# Side-chain changes in a minibinder designed against a phosphoesterase

The starting design was a helical minibinder of 78 residues, modelled against a surface made mostly of loops on a phosphoesterase from Candidatus Methanoliparales. All structures and binding outcomes described here were computed, not measured.

Target sequence: MLIGVISDTHADTIRDVDHRIIDALKDVDLVVHAGDITSIDVLNELKLVKDVVAVKGNMDSLDIKKILPDTEKIEIDGKKIRVIHGWGAPFGLEYKLLKRFDDVDVIIYGHTHIPMNKIINNTLLFNPGTARKSYGLLNIDNGEIRGDIIKL

Starting design: MKEQVKKMIEIAKEVRDANPDSDPLDMQDDLNRRMYDRLGNDEYLTEEIDEWFDKLSDGYELDPELIDEFIEFLERQL

Predicted complex (target, then binder):
């Protein structure tokens, strides 16, 4: 199963999103948006293309914040995935997330605009970075997880 | 703690001074990257400092005046 992972698009319309990201998302099975979208129009346009799991971020519009949760939980091929935008300082966030989400295989997050693709304490910390500069691909197949960060 | 706060002040001043007319999102990225690189994986942030970083990332317009307010806050922690 191939997951397209984006975050921190900070977009008013889908046209503000780099076309290379949009083209890549056409080929995935699921889209995860880790927050800071920031308009409901962008979210709705993404949902027309693919199934979307999304969480709210701190800069999201009020109408986004009304309909999206703070966190999401996904289970694929026995792998437990948590999705959260993140908060606070950009440093130390990985360890705060690991304390909050115990016994999971992947934590997908955003907020820092810093791409992350690293295993810490048997959990993959996966941040696609800002959609202005990168996106992520997460492959889960036969109980194995592979993350890739694609720079634009 | 005081050593980390001094590093944050230094970094905030660098970001403010480097790009006074920069796009606010680029300024946020520069701030975050410098903070991440130089403060690393430290877990000992106060809740109040964390809340300031949320304030810096709220809205579309990080500017030098908001950075000056953050610096003033950090100086009071010393």
């Amino acid at each position: 199963m191939l997951i397209g992972v984006i975050s921190d698009t900070h977009a008013d319309t889908i046209r503000d999103v780099d076309h290379r990201i949009i083209d890549a998302l056409k080929d995935v099975d699921l889209v995860v948006h880790a927050g800071d979208i920031t308009s409901i129009d962008v979210l709705n346009e993404l949902k027309l293309v693919k199934d979307v799991v999304a969480v709210k971020g701190n800069m999201d519009s009020l109408d986004i914040k009304k309909i999206l949760p703070d966190t999401e939980k996904i289970e694929i091929d026995g792998k437990k995935i948590r999705v959260i935008h993140g908060w606070g300082a950009p440093f130390g966030l990985e360890y705060k997330l690991l304390k909050r989400f115990d016994d999971v295989d992947v934590i997908i997050y955003g907020h820092t605009h810093i791409p992350m693709n690293k295993i810490i304490n048997n959990t993959l910390l996966f941040n696609p970075g800002t959609a202005r500069k990168s996106y992520g691909l997460l492959n889960i197949d036969n109980g194995e997880i592979r993350g890739d960060i694609i720079k634009l | 703690m005081k050593e980390q706060v001094k590093k944050m002040i230094e970094i905030a001043k660098e970001v403010r001074d480097a790009n006074p007319d920069s796009d606010p999102l680029d300024m946020q990225d520069d701030l975050n990257r410098r903070m991440y690189d130089r403060l690393g994986n430290d877990e000992y942030l106060t809740e109040e400092i964390d809340e300031w970083f949320d304030k810096l990332s709220d809205g579309y317009e990080l500017d030098p005046e908001l950075i000056d307010e953050f610096i003033e806050f950090l100086e009071r922690q010393l």

Helices 2 and 3 of the binder met the target loop running from Trp87 to Gly92. Binder Met35, Leu39, Leu45 and Phe53 gathered around target Phe91, while binder Asn32, Asp50 and Asp54 hydrogen-bonded to the target backbone at Thr112, Ala89 and Gly88, respectively. Binder Asp26, Asp29 and Asp50 formed salt bridges with target Arg132, Lys133 and Lys96. Each candidate was built on and compared with the best design so far, called the baseline.

## 1. M8D, D50E and F53Y

With M8D, D50E and F53Y, computed binding went down sharply, and the starting design remained the baseline. The candidate could not be placed reliably on the target. The changes put a charge near target Phe91, lengthened the acid paired with target Lys96, and added a hydroxyl to the ring lying along target Gly88 to Phe91. Extra polarity at this largely nonpolar patch may have been costly, but no change was isolated.

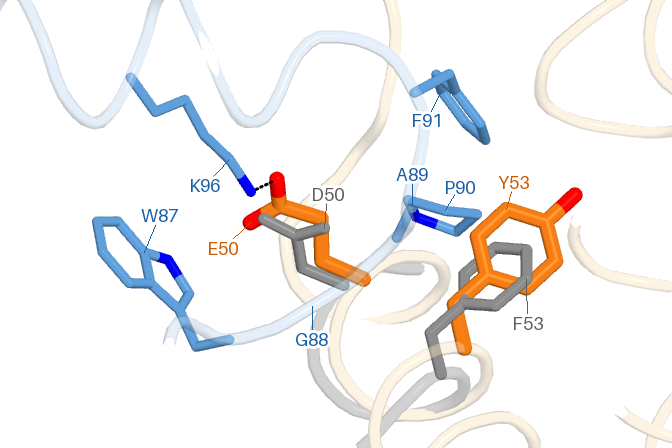
Binder changes F53Y and D50E beside target Trp87 to Phe91 and Lys96, with old side chains gray, new ones orange and target residues blue. These views use one predicted model apiece and draw its polar contacts as dashes; some don't hold up in repeat predictions, and the text doesn't count them.

## 2. L39F, G40I and L45S

The candidate carrying L39F, G40I and L45S was predicted to bind about as well as the baseline and was not kept. At the end of helix 2 and in the following loop, binder Phe39 and Ser45 both touched target Phe91, as the leucines had. Binder position 40 lost its backbone hydrogen bond to target Gly92, while binder Tyr36 gained contact with target Pro90. This region appeared to accept some redistribution of bulk.

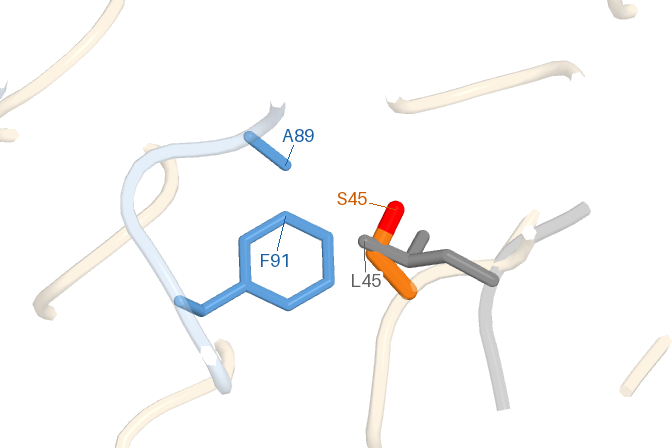
Binder change L45S with target Ala89 and Phe91.

## 3. N32I, E43Y, F53N and G59L

Together, N32I, E43Y, F53N and G59L made the design far less likely to bind, by the model, and were discarded. No dependable bound arrangement emerged. Isoleucine cannot reproduce the side-chain hydrogen bonding of binder Asn32, and asparagine lacks the broad ring that binder Phe53 laid against the target. Either loss could have mattered, as could the loop changes near target Tyr95 and Met59.

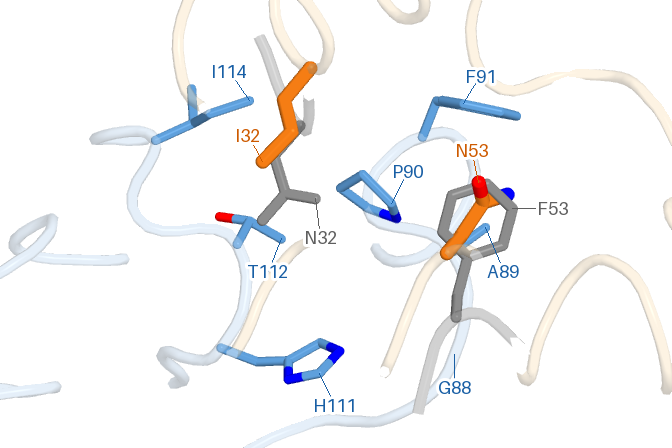
Binder changes F53N and N32I with target Gly88 to Phe91, His111, Thr112 and Ile114.

## 4. M1G

M1G raised computed binding, and this candidate became the baseline. Neither methionine nor glycine at the binder's N terminus made lasting contact with the target, so the contacts did not explain the gain.

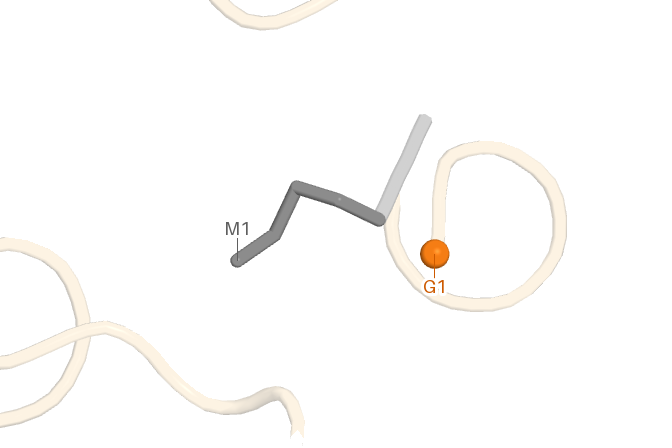
Binder change M1G, with no target residue near enough to draw.

## 5. Q28E, R33Q, G40K and L45A

After Q28E, R33Q, G40K and L45A, the modelled interface improved, and all four were carried forward. In binder helix 2, Glu28 grazed target His113 instead of Met59 and His111, and Gln33 touched target Ile114 more lightly than arginine had. In the binder loop, Lys40 only brushed target Phe91, and Ala45 still packed against it.

Binder Gln4 and Met8 now also rested on that ring, and binder Met35 gained contact with target Pro90. Binder Tyr36 lost its hydrogen bond to target Glu94, and binder Phe53 its contact with target Phe91. The smaller alanine may have let helix 1 approach the target, although the gain could not be assigned to any one change.

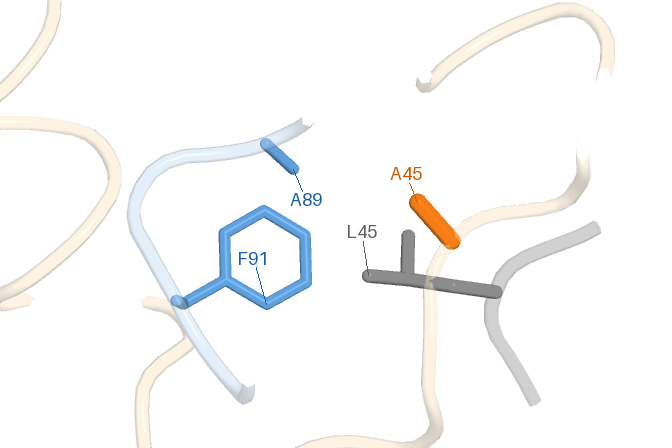
Binder change L45A beside target Ala89 and Phe91.

## 6. E61T

E61T left computed binding essentially unchanged, and the baseline stood. This binder loop position did not engage the target with either side chain. Elsewhere, binder Tyr36 traded target Phe91 for Pro90 and a hydrogen bond to Glu94, and binder Ser57 lost its hydrogen bond to target Asn58.

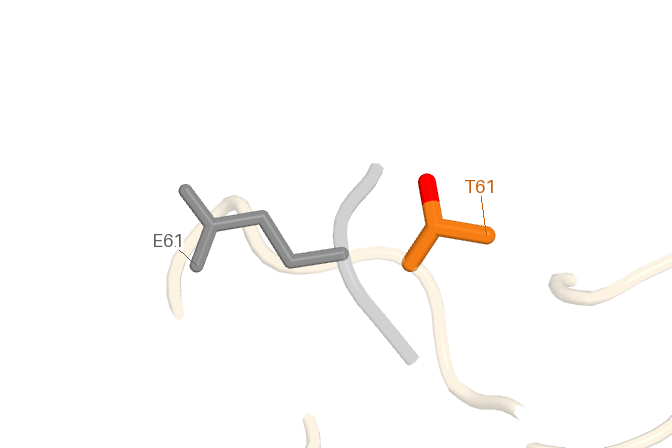
Binder change E61T, with no target residue within drawing range.

## 7. Q33E, K40L and D50M

The combination of Q33E, K40L and D50M was predicted to bind much worse and was dropped. Its position on the target was uncertain. Binder residues 33 and 40 had made only glancing contacts, whereas Asp50 had tied helix 3 to the backbone of target Ala89 and the charge of target Lys96. Methionine cannot replace those polar interactions, making D50M the most plausible cause, though an unproven one.

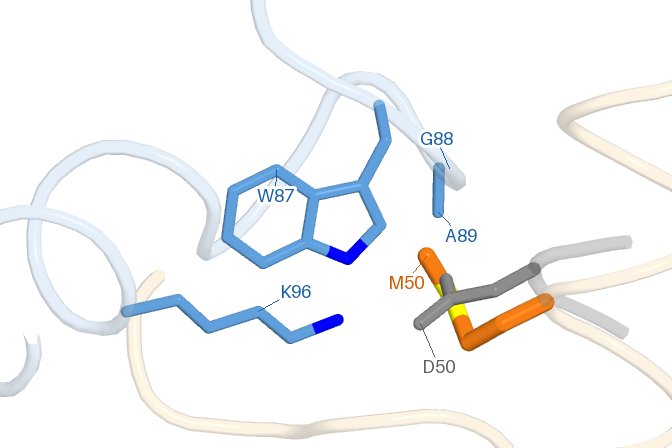
Binder change D50M, overlaid on the earlier design's pose, with target Trp87, Gly88, Ala89 and Lys96.

## 8. N32W

With N32W alone, the modelled interface deteriorated, so the baseline was retained. The tryptophan in helix 2 lay against target Pro90 and Thr112 but lacked asparagine's hydrogen bond to the Thr112 backbone. Among other shifts, binder Asp26 lost its salt bridge to target Arg132. A compact polar group seemed to suit this site better than a large ring.

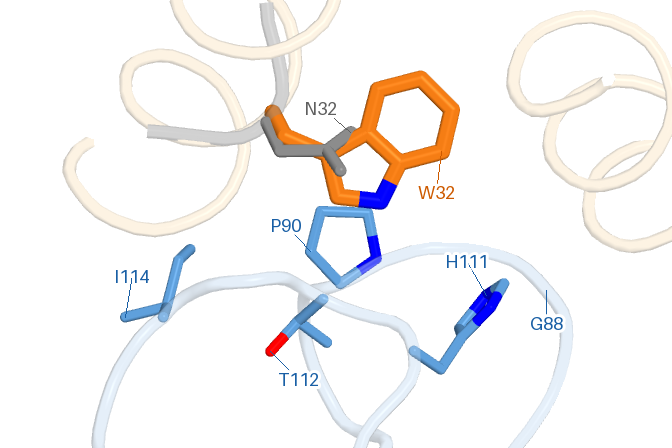
Binder change N32W among target Gly88, Pro90, His111, Thr112 and Ile114.

## 9. L25E, E28K, D50E and Y60T

L25E, E28K, D50E and Y60T lowered computed binding and were not adopted. Binder Glu50 preserved the aspartate's interactions, and Lys28 stayed peripheral. Binder Glu25 only skimmed target Arg132, where leucine had packed, despite their opposite charges. Binder Thr60 lost the tyrosine's packing on target Met59 and its hydrogen bond to the backbone of target His10. The losses at positions 25 and 60 offered the likeliest explanation.

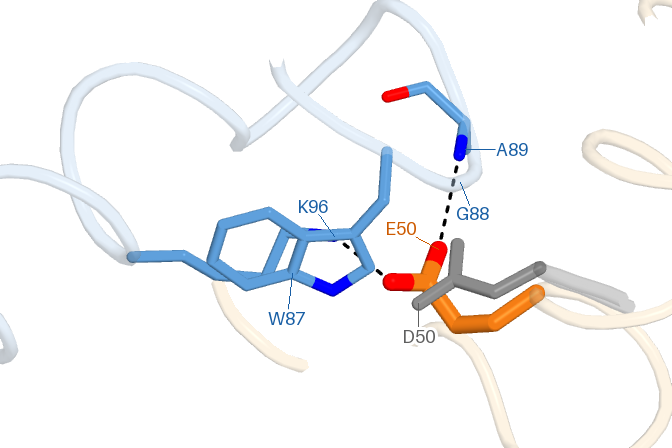
Binder change D50E with target Trp87, Gly88, Ala89 and Lys96.

## 10. Y36H

The Y36H candidate was less likely to bind, by the model, and was set aside. From helix 2, binder Tyr36 had spanned target Phe91, Ile114 and Met116, but histidine reached only Ile114. The smaller, more polar ring probably covered this hydrophobic patch less well.

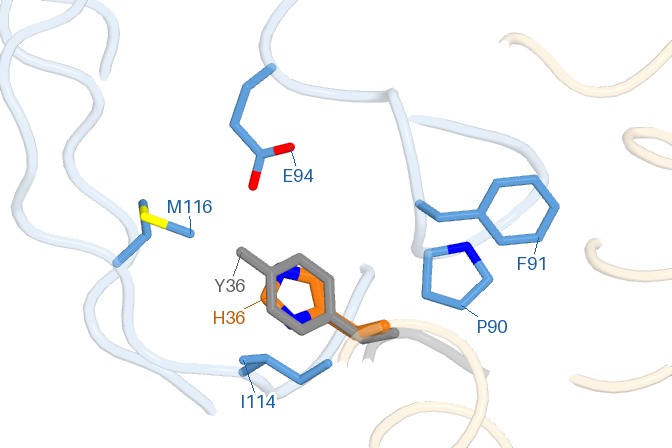
Binder change Y36H with target Pro90, Phe91, Glu94, Ile114 and Met116.

## 11. D26G, M35R, Y36I and D58M

When D26G, M35R, Y36I and D58M were combined, computed binding fell steeply, and none was kept. The model found no convincing placement. The changes removed the acid paired with target Arg132, put a charge where methionine had met target Pro90 and Phe91, took away the ring at binder position 36, and altered a neighbour of target Met59. Several of these could have contributed.

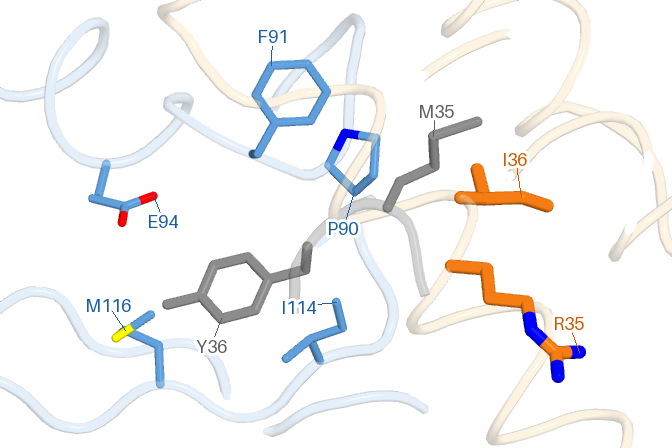
Binder changes Y36I and M35R, overlaid on the earlier design's pose, with target Pro90, Phe91, Glu94, Ile114 and Met116.

## 12. Y36H, F53Y and D54E

With Y36H, F53Y and D54E, the modelled interface deteriorated greatly, leaving the baseline in place. Binder His36 again reached only target Ile114, while binder Tyr53 kept the phenylalanine's contacts. Binder Glu54 leaned on target Trp87 instead of hydrogen-bonding to the Gly88 backbone, and binder Asp58 and Tyr60 lost contact with target Met59. Since Y36H alone had cost less, one or both helix 3 changes probably added to the decline.

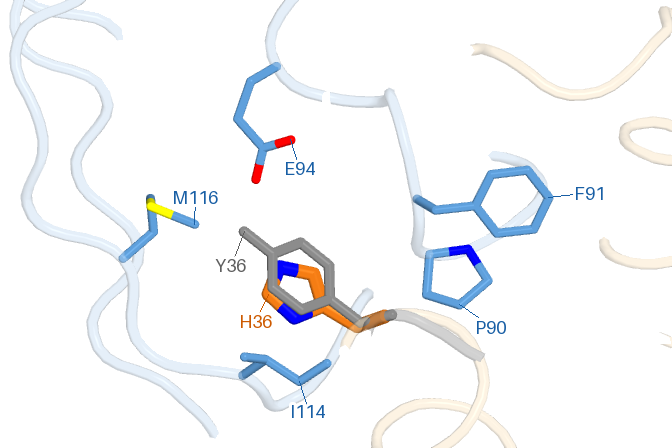
Binder change Y36H near target Pro90, Phe91, Glu94, Ile114 and Met116.

## 13. D42S, I49Q and E61T

The candidate with D42S, I49Q and E61T was predicted to bind better and became the baseline. None of these binder positions, 49 in helix 3 and the others in loops, consistently touched the target before or after. Binder Phe53 regained contact with target Phe91 as binder Gln4 lost it. E61T alone had been neutral, which pointed to the other changes or the combination, but the contacts gave no clear mechanism.

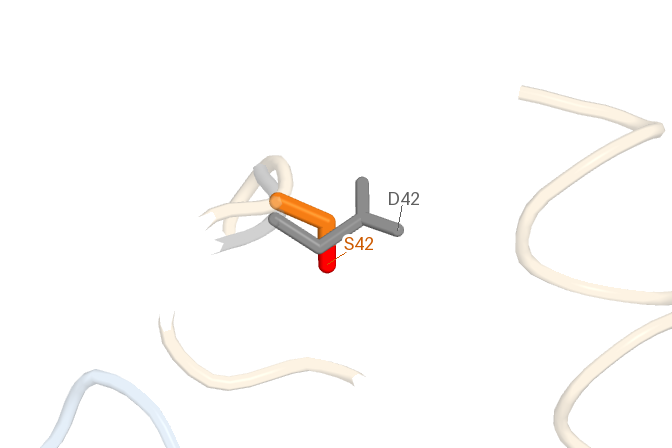
Binder change D42S, with no target residue close enough to show.

## 14. L39Y

L39Y made the design much less likely to bind, by the model, and was rejected. Tyrosine packed on target Phe91 as leucine had, and binder Tyr36 gained a hydrogen bond to target Glu94, so the contacts did not account for the drop. Phenylalanine had been tolerated here in candidate 2. The hydroxyl may therefore have been poorly accommodated, although the neighbouring binder residues also differed.

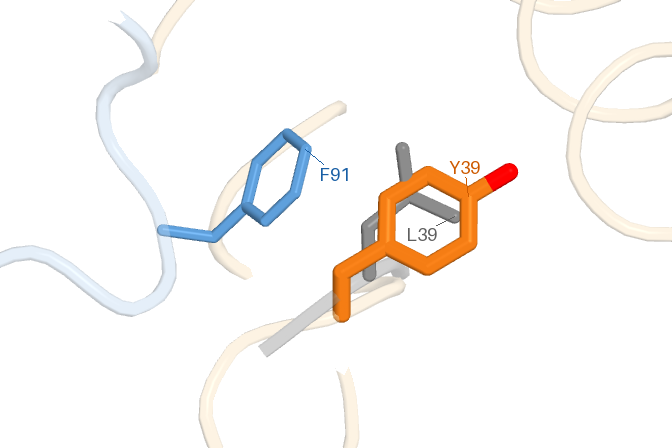
Binder change L39Y beside target Phe91.

## 15. Y44Q

Under Y44Q, computed binding held about level, and the tyrosine was retained. In the binder loop, Tyr44 had rested on target Gly92, Tyr95 and Lys96, while glutamine kept only Lys96. The ring's additional packing apparently contributed little.

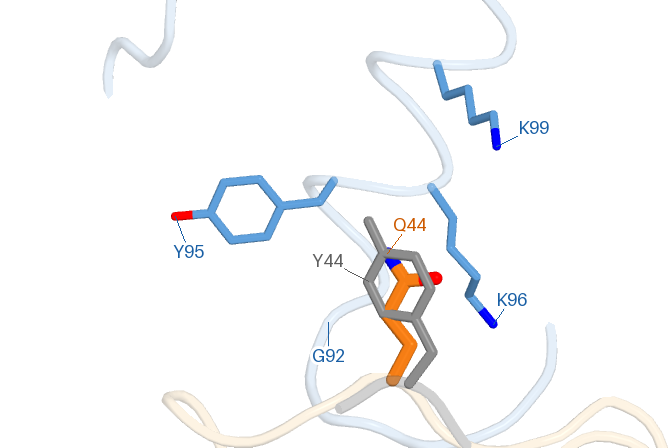
Binder change Y44Q with target Gly92, Tyr95, Lys96 and Lys99.

## 16. E43A, F53Y, D54A and Y60I

E43A, F53Y, D54A and Y60I gave a candidate predicted to bind far worse, and the baseline was kept. Binder position 43 remained marginal, but Tyr53 lost target Phe91, Ala54 lost the hydrogen bond to target Gly88, and Ile60 no longer reached target Met59. New hydrogen bonds from binder Tyr36 to target Glu94 and from binder Asp58 to target Asn58 apparently did not compensate.

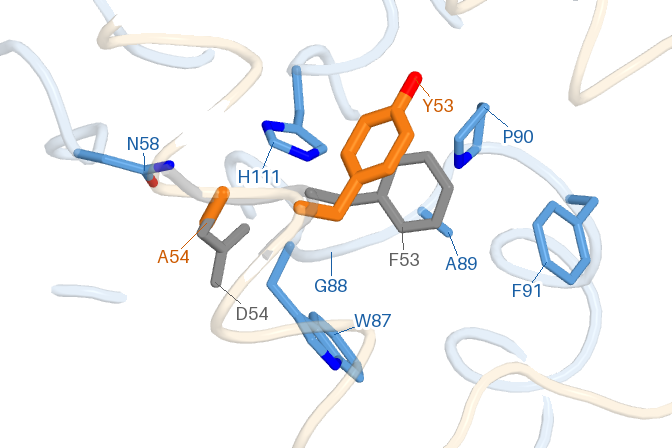
Binder changes F53Y and D54A with target Asn58, Trp87 to Phe91 and His111.

## 17. D54F

With D54F, computed binding went down, and the change was not kept. The phenylalanine in helix 3 settled against target Asn58, giving up the aspartate's hydrogen bond to the backbone of target Gly88. Binder Tyr36 also lost contact with target Phe91. Glutamate and alanine had forfeited the same bond, suggesting that it depended on both the short reach and the polar tip of aspartate.

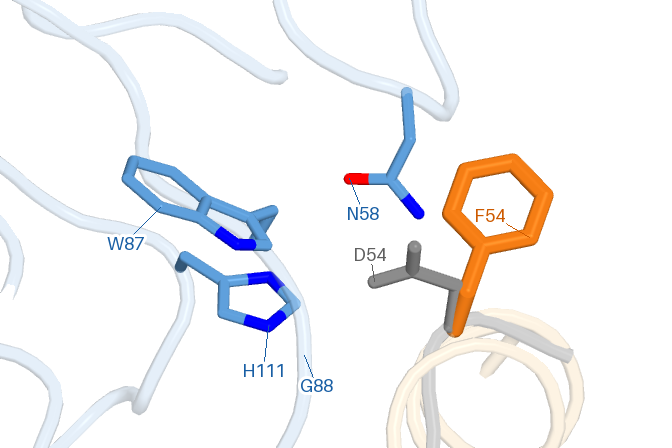
Binder change D54F with target Asn58, Trp87, Gly88 and His111.

## The final design

Candidate 13 was the best overall and was predicted to bind far better than the starting design, with a confidently modelled interface. It carried M1G, Q28E, R33Q, G40K, D42S, L45A, I49Q and E61T.

Final sequence: GKEQVKKMIEIAKEVRDANPDSDPLDMEDDLNQRMYDRLKNSEYATEEQDEWFDKLSDGYTLDPELIDEFIEFLERQL

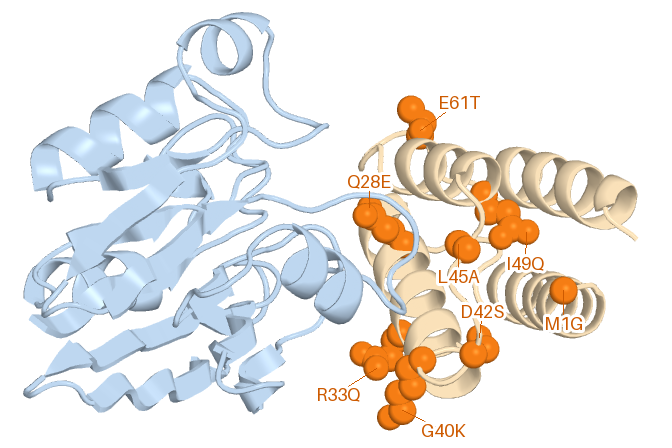
The whole final complex, with the target pale blue, the binder pale orange and side chains that differ from the start as orange spheres.

## What this target wants from a binder

The predictions favored nonpolar cover over target Pro90, Phe91, Ile114 and Met116, supplied by the aliphatic binder residues Met35 and Leu39 and the aromatic Tyr36 and Phe53. They also favored short polar side chains matched to the target backbone: binder Asn32 for Thr112, Asp54 for Gly88 and Asp50 for Ala89. Binder acids at 26, 29 and 50 met target Arg132, Lys133 and Lys96, while binder Leu25 and Tyr60 packed on target Arg132 and Met59. Single changes supported the choices at binder positions 32, 36, 39 and 54, whereas the rest were inferred from contacts or combined changes.

The predictions disfavored trading hydrogen bonds for bulky rings at binder positions 32 and 54, as well as histidine at 36 and tyrosine at 39. Every candidate that altered binder Asp50, Phe53 or Tyr60 was also predicted to bind worse, though always alongside other changes. Overall, the model favored keeping the central contacts intact and varying positions at the rim of the interface or outside it.